An arginine sat on one strand of the target, in a site that mixed charged side chains with a patch of valine and leucine. The target was a subtilisin inhibitor domain-containing protein from Streptomyces, and the binder was an antibody Fv. Every structure and binding outcome here was computed, and nothing was measured.

Target: MRFGSPHVGSGMNEKLETSGNKPYRLDLVCDSTDVRKVTVSLTREASKKEVDVTCAGTARKPPVRINFPAGPPVTMTVAPASGAPLGLVVWELKTLDPTNVQGCADEIVGC

Starting design: VH: QITLKESGPTLVKPTQTLTLTCTFSGFSLTEPDIGVSWIRQPPGKALEWLALILFGDIKINNPSLKSRLTVTKDTSKNQVVLTMTNMDPVDTATYYCARVYGLSLIDYWGQGTLVTVSS VL: DIQMTQSPSSLSTSVGDRVTITCRASQGISNDLAWYQQKPGKAPKLLIYEATKLRSGVASRFSGSGSGTDFTFTISSLQPEDVATYFCQQYYEYPQTFGQGTKLEIK

Binder residues are marked HC (heavy chain) or LC (light chain), and unmarked residues belong to the target. Numbering runs sequentially along each chain. Each mutant was built on, and compared with, the best design so far, called the reference.

## Mutant 1: LC A51I

LC A51, in CDR-L2, had no consistent contact with the target. When isoleucine was introduced, what we saw was tighter predicted binding, and this mutant became the reference.

The larger side chain only grazed N100, while LC S67 lost its hydrogen bond to that residue. These contacts did not explain the gain.

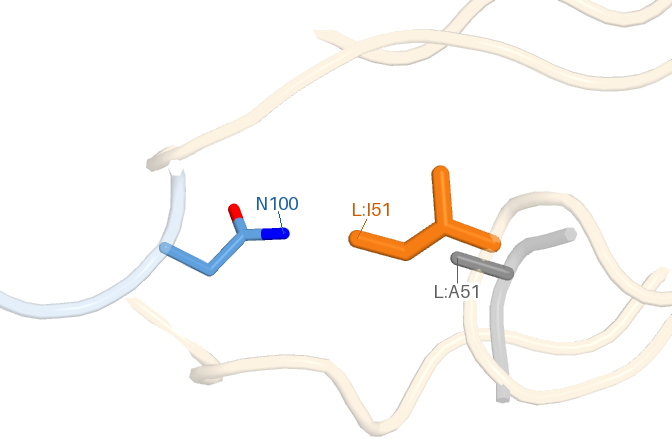
LC A51I near N100, with the old side chain gray, the new one orange and target residues blue. Here and below, any dashes link polar atoms that lie close in one sampled model; the text goes by what most predictions agree on, which may be fewer bonds.

## Mutant 2: HC D57N + HC L103I

HC D57 in CDR-H2 brushed target D31. HC L103 in CDR-H3 lay against F3, V29, V90 and E92, with a backbone hydrogen bond to E92. The pair was expected to leave the complex about as strong, so the reference stayed.

The asparagine still brushed target D31. The isoleucine met D27, V29 and E92 and kept the hydrogen bond, suggesting that a similar aliphatic side chain could do the same job.

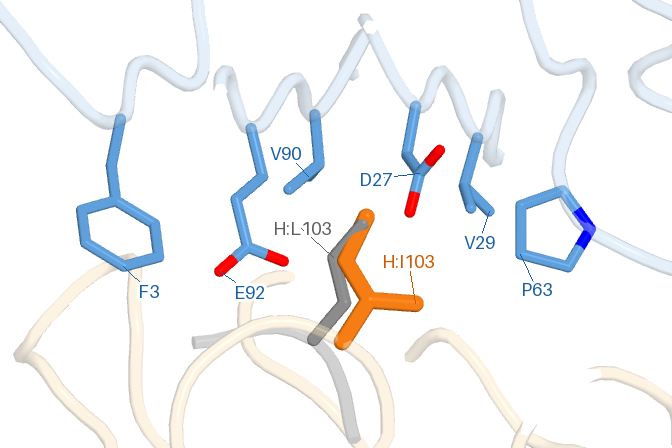
HC L103I among F3, D27, V29, V90 and E92.

## Mutant 3: LC D32E + LC E93S

LC D32 in CDR-L1 formed salt bridges with R25 and K94, while LC E93 in CDR-L3 skimmed R60 and R65. The predicted affinity of this mutant trailed far behind the reference's.

The binder could not be placed reliably. Glutamate's extra length may have upset the bridges, though serine also removed a negative charge near two arginines.

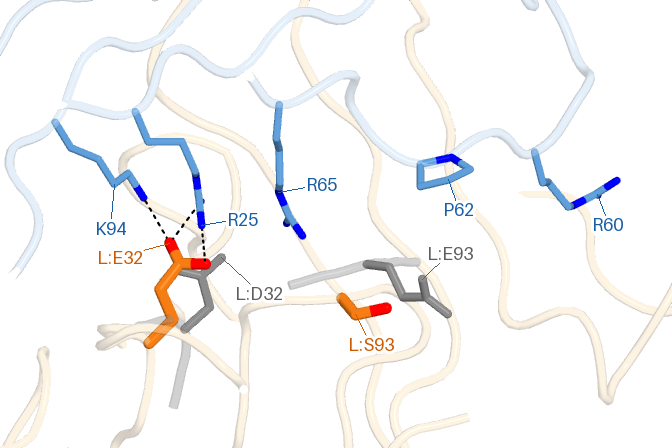
LC D32E + LC E93S with R25, R60, R65 and K94.

## Mutant 4: HC G56E + HC G102E

HC G56 in CDR-H2 lightly touched L88, as HC G102 in CDR-H3 did F3 and E92. With both glutamates in place, the modelled binder badly underperformed the reference.

Its position became uncertain. Either glycine site may have lacked room, and an acid near E92 could have been repelled.

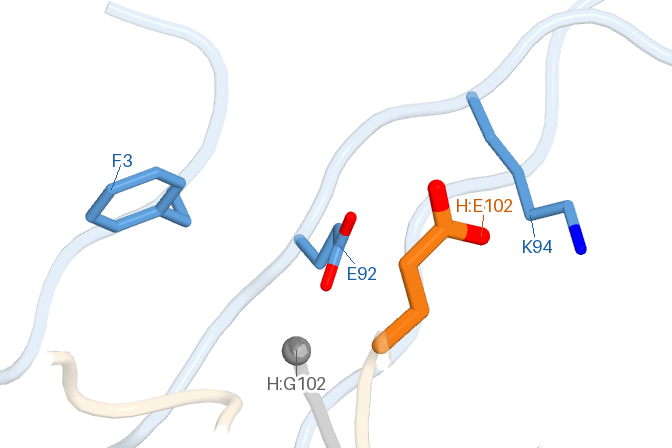
HC G102E beside F3, E92 and K94.

## Mutant 5: LC S30N

LC S30 in CDR-L1 made a hydrogen bond to R25. Asparagine was predicted to make the antibody bind far worse.

No dependable pose emerged. The amide may have fitted R25 less well than the hydroxyl, but the size of the loss remained unexplained.

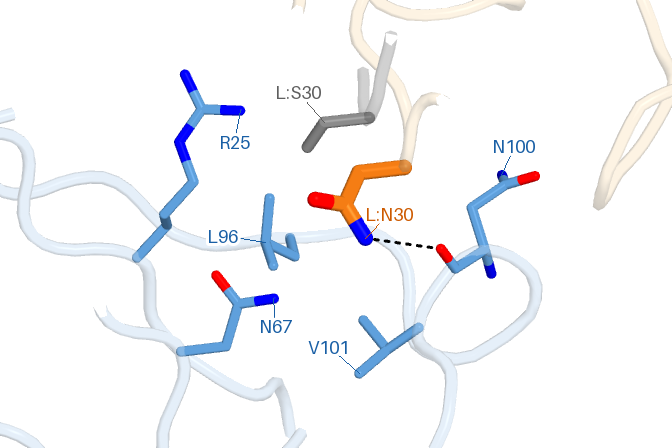
LC S30N with R25, L96 and N100.

## Mutant 6: HC P32L

HC P32 in CDR-H1 rested on F3. When leucine went in, predicted binding held roughly steady, and the change was not kept.

The leucine rested on S5 instead, and LC N31 picked up D97, apparently an even trade.

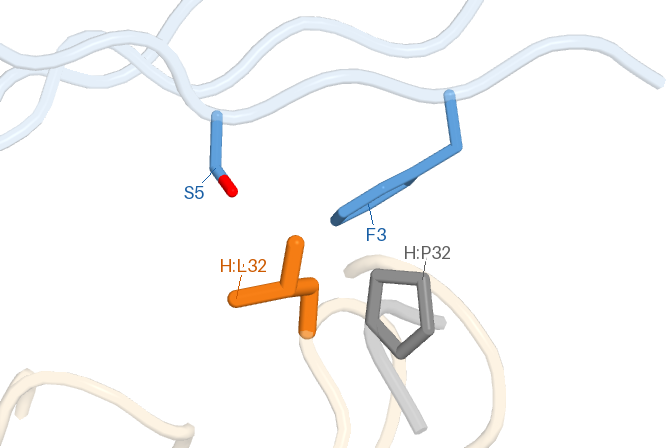
HC P32L near F3 and S5.

## Mutant 7: HC L103Y + LC D32Q

HC L103 contacted F3, V29, V90 and E92, and LC D32 paired with R25 and K94. These changes were expected to weaken the complex greatly.

The binding geometry was left unresolved. Glutamine could not form salt bridges, and tyrosine may have crowded the valines, so either could have been responsible.

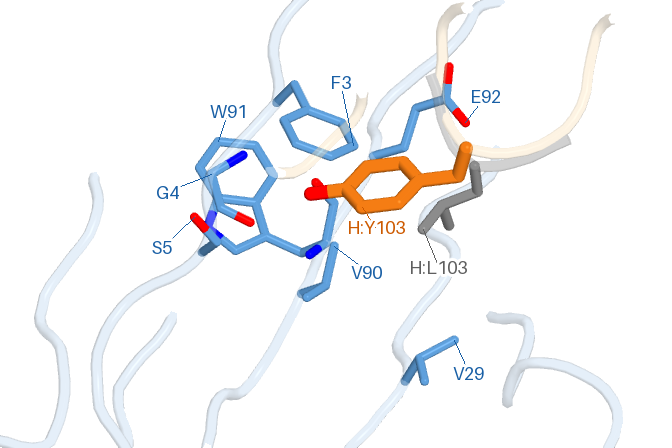
HC L103Y, overlaid on the reference pose, with F3, V29, V90 and E92.

## Mutant 8: HC D33Y + HC F55V

HC D33 in CDR-H1 leaned on F3, and HC F55 in CDR-H2 on S5. The computed affinity conferred by the pair exceeded that of the reference, and both changes were carried forward.

The tyrosine stayed on F3, while the valine settled against L88 and V90. Elsewhere, HC L103 reached target P63 and LC E50 gained a salt bridge with K94. Both changes plausibly improved the hydrophobic fit, but neither was tested alone.

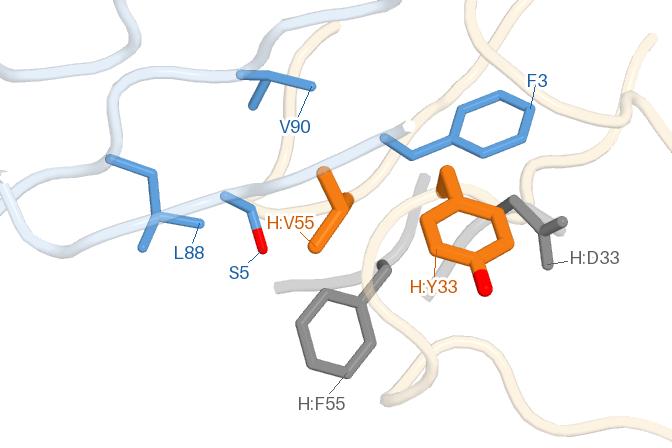
HC D33Y + HC F55V with F3, S5, L88 and V90.

## Mutant 9: HC I60R + LC Y92P

HC I60 in CDR-H2 touched A59. LC Y92 in CDR-L3 lay against R65 and made a backbone hydrogen bond to it. With these changes in place, the binder was predicted to underperform the reference.

The arginine spread over T58, A59 and R60 and hydrogen-bonded to the backbone of T58 and K61. The proline kept the R65 bond but lost the packing. LC G68 also lost its bond to N100, and LC D32 came close to the like-charged D27. Those costs may have outweighed the new contacts, which included a salt bridge from LC E93 to R65.

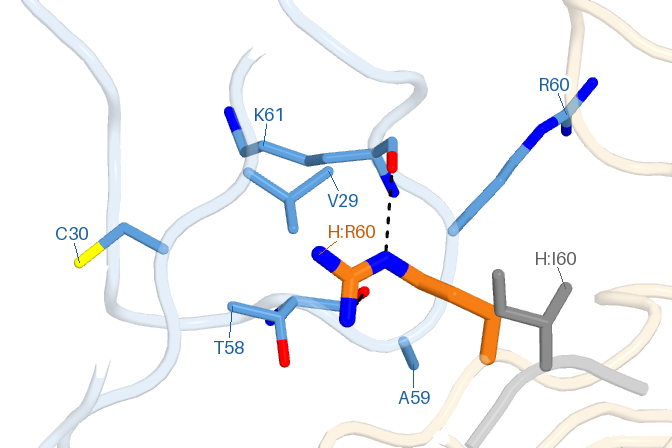
HC I60R alongside target T58, A59, R60 and K61.

## Mutant 10: HC V55Y + LC D32E

HC V55 sat against L88 and V90, and LC D32 bridged R25 and K94. In the prediction, these changes made the antibody bind far worse.

There was no trustworthy pose to inspect. Both mutants carrying LC D32E fell sharply, which cast suspicion on the longer acid, although tyrosine's bulk may also have mattered.

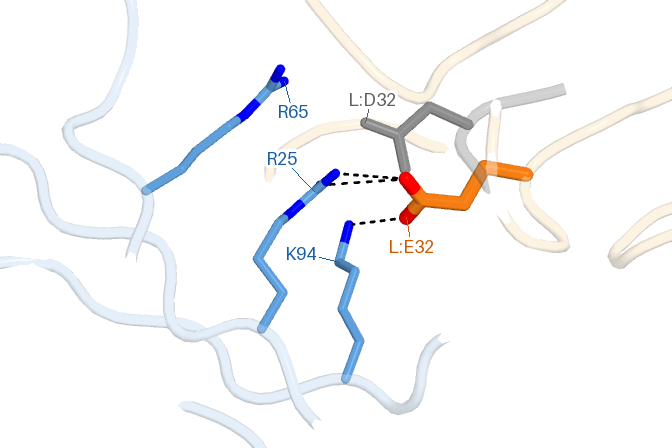
LC D32E with R25, R65 and K94.

## Mutant 11: HC I58L + LC Y94F

HC I58 in CDR-H2 contacted target D31, and LC Y94 in CDR-L3 just reached K61. Introducing both changes gave about the same predicted binding, so the reference stood.

The leucine kept that contact, and the phenylalanine grazed A59. These conservative swaps seemed tolerated, even though HC V55 lost L88 and HC L103 lost target P63.

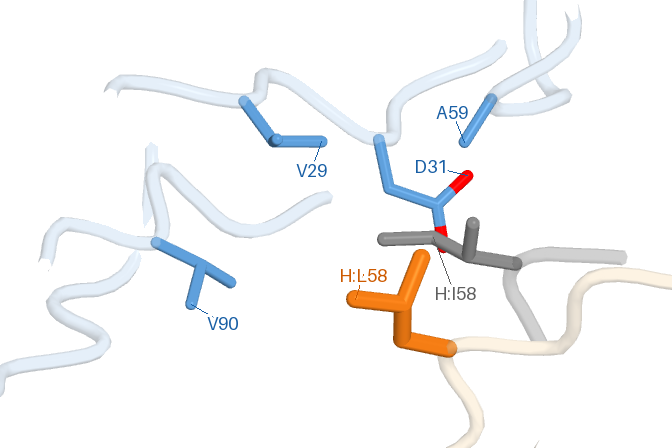
HC I58L among target V29, D31, A59 and V90.

## Mutant 12: LC N31F

LC N31 in CDR-L1 nestled against L96. Phenylalanine was expected to weaken the complex severely.

The ring touched K22, T95, L96 and D97, but the salt bridge between LC E50 and K94 disappeared. Its bulk probably disturbed a polar arrangement worth more than the added packing.

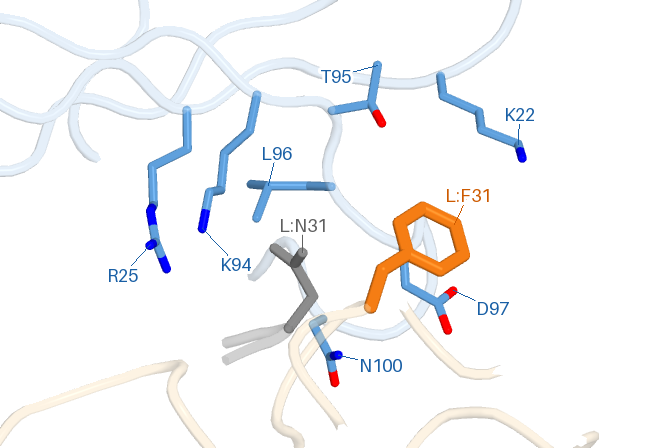
LC N31F with K22, K94, T95, L96 and D97.

## Mutant 13: HC L103V + LC D32L

HC L103 now lay against target D27, V29 and P63, with its backbone bond to E92, while LC D32 held R25 and K94. This mutant's modelled affinity trailed that of the reference.

The binder took a different pose, with the valine on target D31, L88 and V90 and the new leucine scarcely reaching H7. Losing the charged anchor may have allowed the shift, though the shorter valine could have contributed.

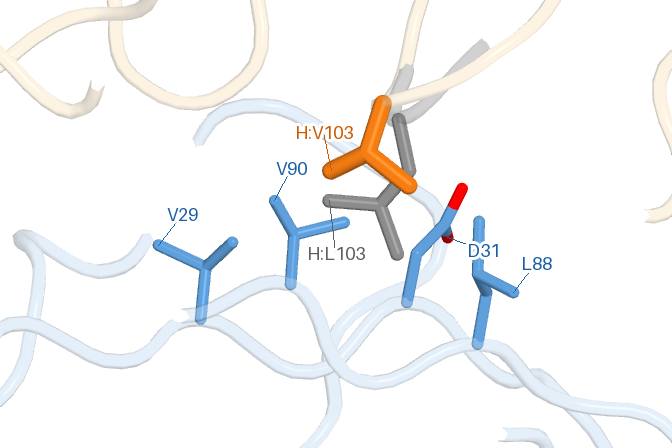
HC L103V with target V29, D31, L88 and V90, the reference overlaid on the mutant's pose.

## Mutant 14: LC S30Y

LC S30 still had its hydrogen bond to R25. With tyrosine in place, the binder fell short of the reference in predicted binding.

The ring lay against Q102, which probably did not repay the lost bond to R25.

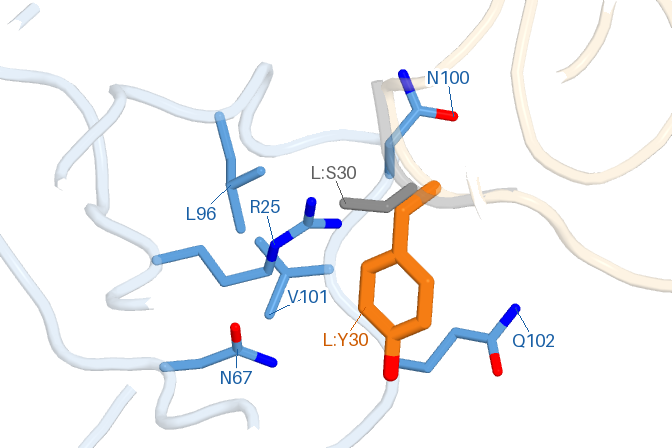
LC S30Y near R25, L96 and Q102.

## Mutant 15: LC S30E + LC N31D

LC S30 engaged R25, and its neighbour LC N31 touched L96. The two acids were predicted to make the antibody bind far better, and both were kept.

The glutamate formed a salt bridge with R25, packed against L96 and Q102, and hydrogen-bonded to the Q102 backbone. The aspartate retained L96 and hydrogen-bonded to N100 and the D97 backbone. LC Y92 also gained a bond to Q102. The acids likely suited this cluster of hydrogen-bond donors, though their separate contributions were unknown.

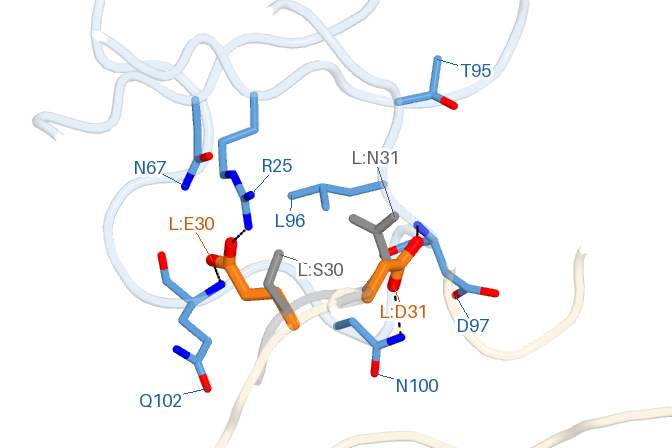
LC S30E + LC N31D with R25, L96, D97, N100 and Q102.

## What the target wanted

Mutant 15 was the best design overall, with predicted binding far better than the start's. It carried HC D33Y + HC F55V + LC S30E + LC N31D + LC A51I, and its interface was modelled with confidence.

Final design: VH: QITLKESGPTLVKPTQTLTLTCTFSGFSLTEPYIGVSWIRQPPGKALEWLALILVGDIKINNPSLKSRLTVTKDTSKNQVVLTMTNMDPVDTATYYCARVYGLSLIDYWGQGTLVTVSS VL: DIQMTQSPSSLSTSVGDRVTITCRASQGIEDDLAWYQQKPGKAPKLLIYEITKLRSGVASRFSGSGSGTDFTFTISSLQPEDVATYFCQQYYEYPQTFGQGTKLEIK

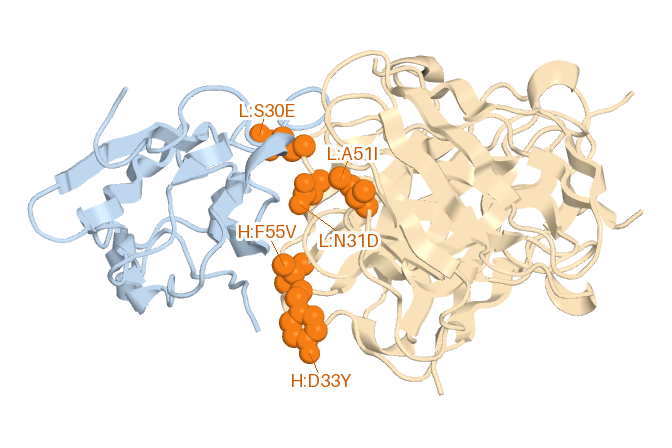
The final complex, with the target pale blue, the binder pale orange and side chains changed from the start as orange spheres.

The predictions favored an acidic light-chain surface: LC E30 facing R25, LC D31 bonding to D97 and N100, LC D32 bridging R25, R65 and K94, and LC E50 pairing with K94. LC Y92 added packing on R65. On the heavy chain they favored hydrophobic contacts, with aromatic HC Y33 and HC Y101 on F3, compact HC V55 on L88, and leucine or isoleucine at HC 103 over V29, with a backbone bond to E92.

They disfavored asparagine or tyrosine at LC 30, phenylalanine at LC 31, and the paired glutamates at HC 56 and HC 102. Every mutant that replaced LC D32 also fared worse, always alongside a second change, so aspartate remained the safest choice there.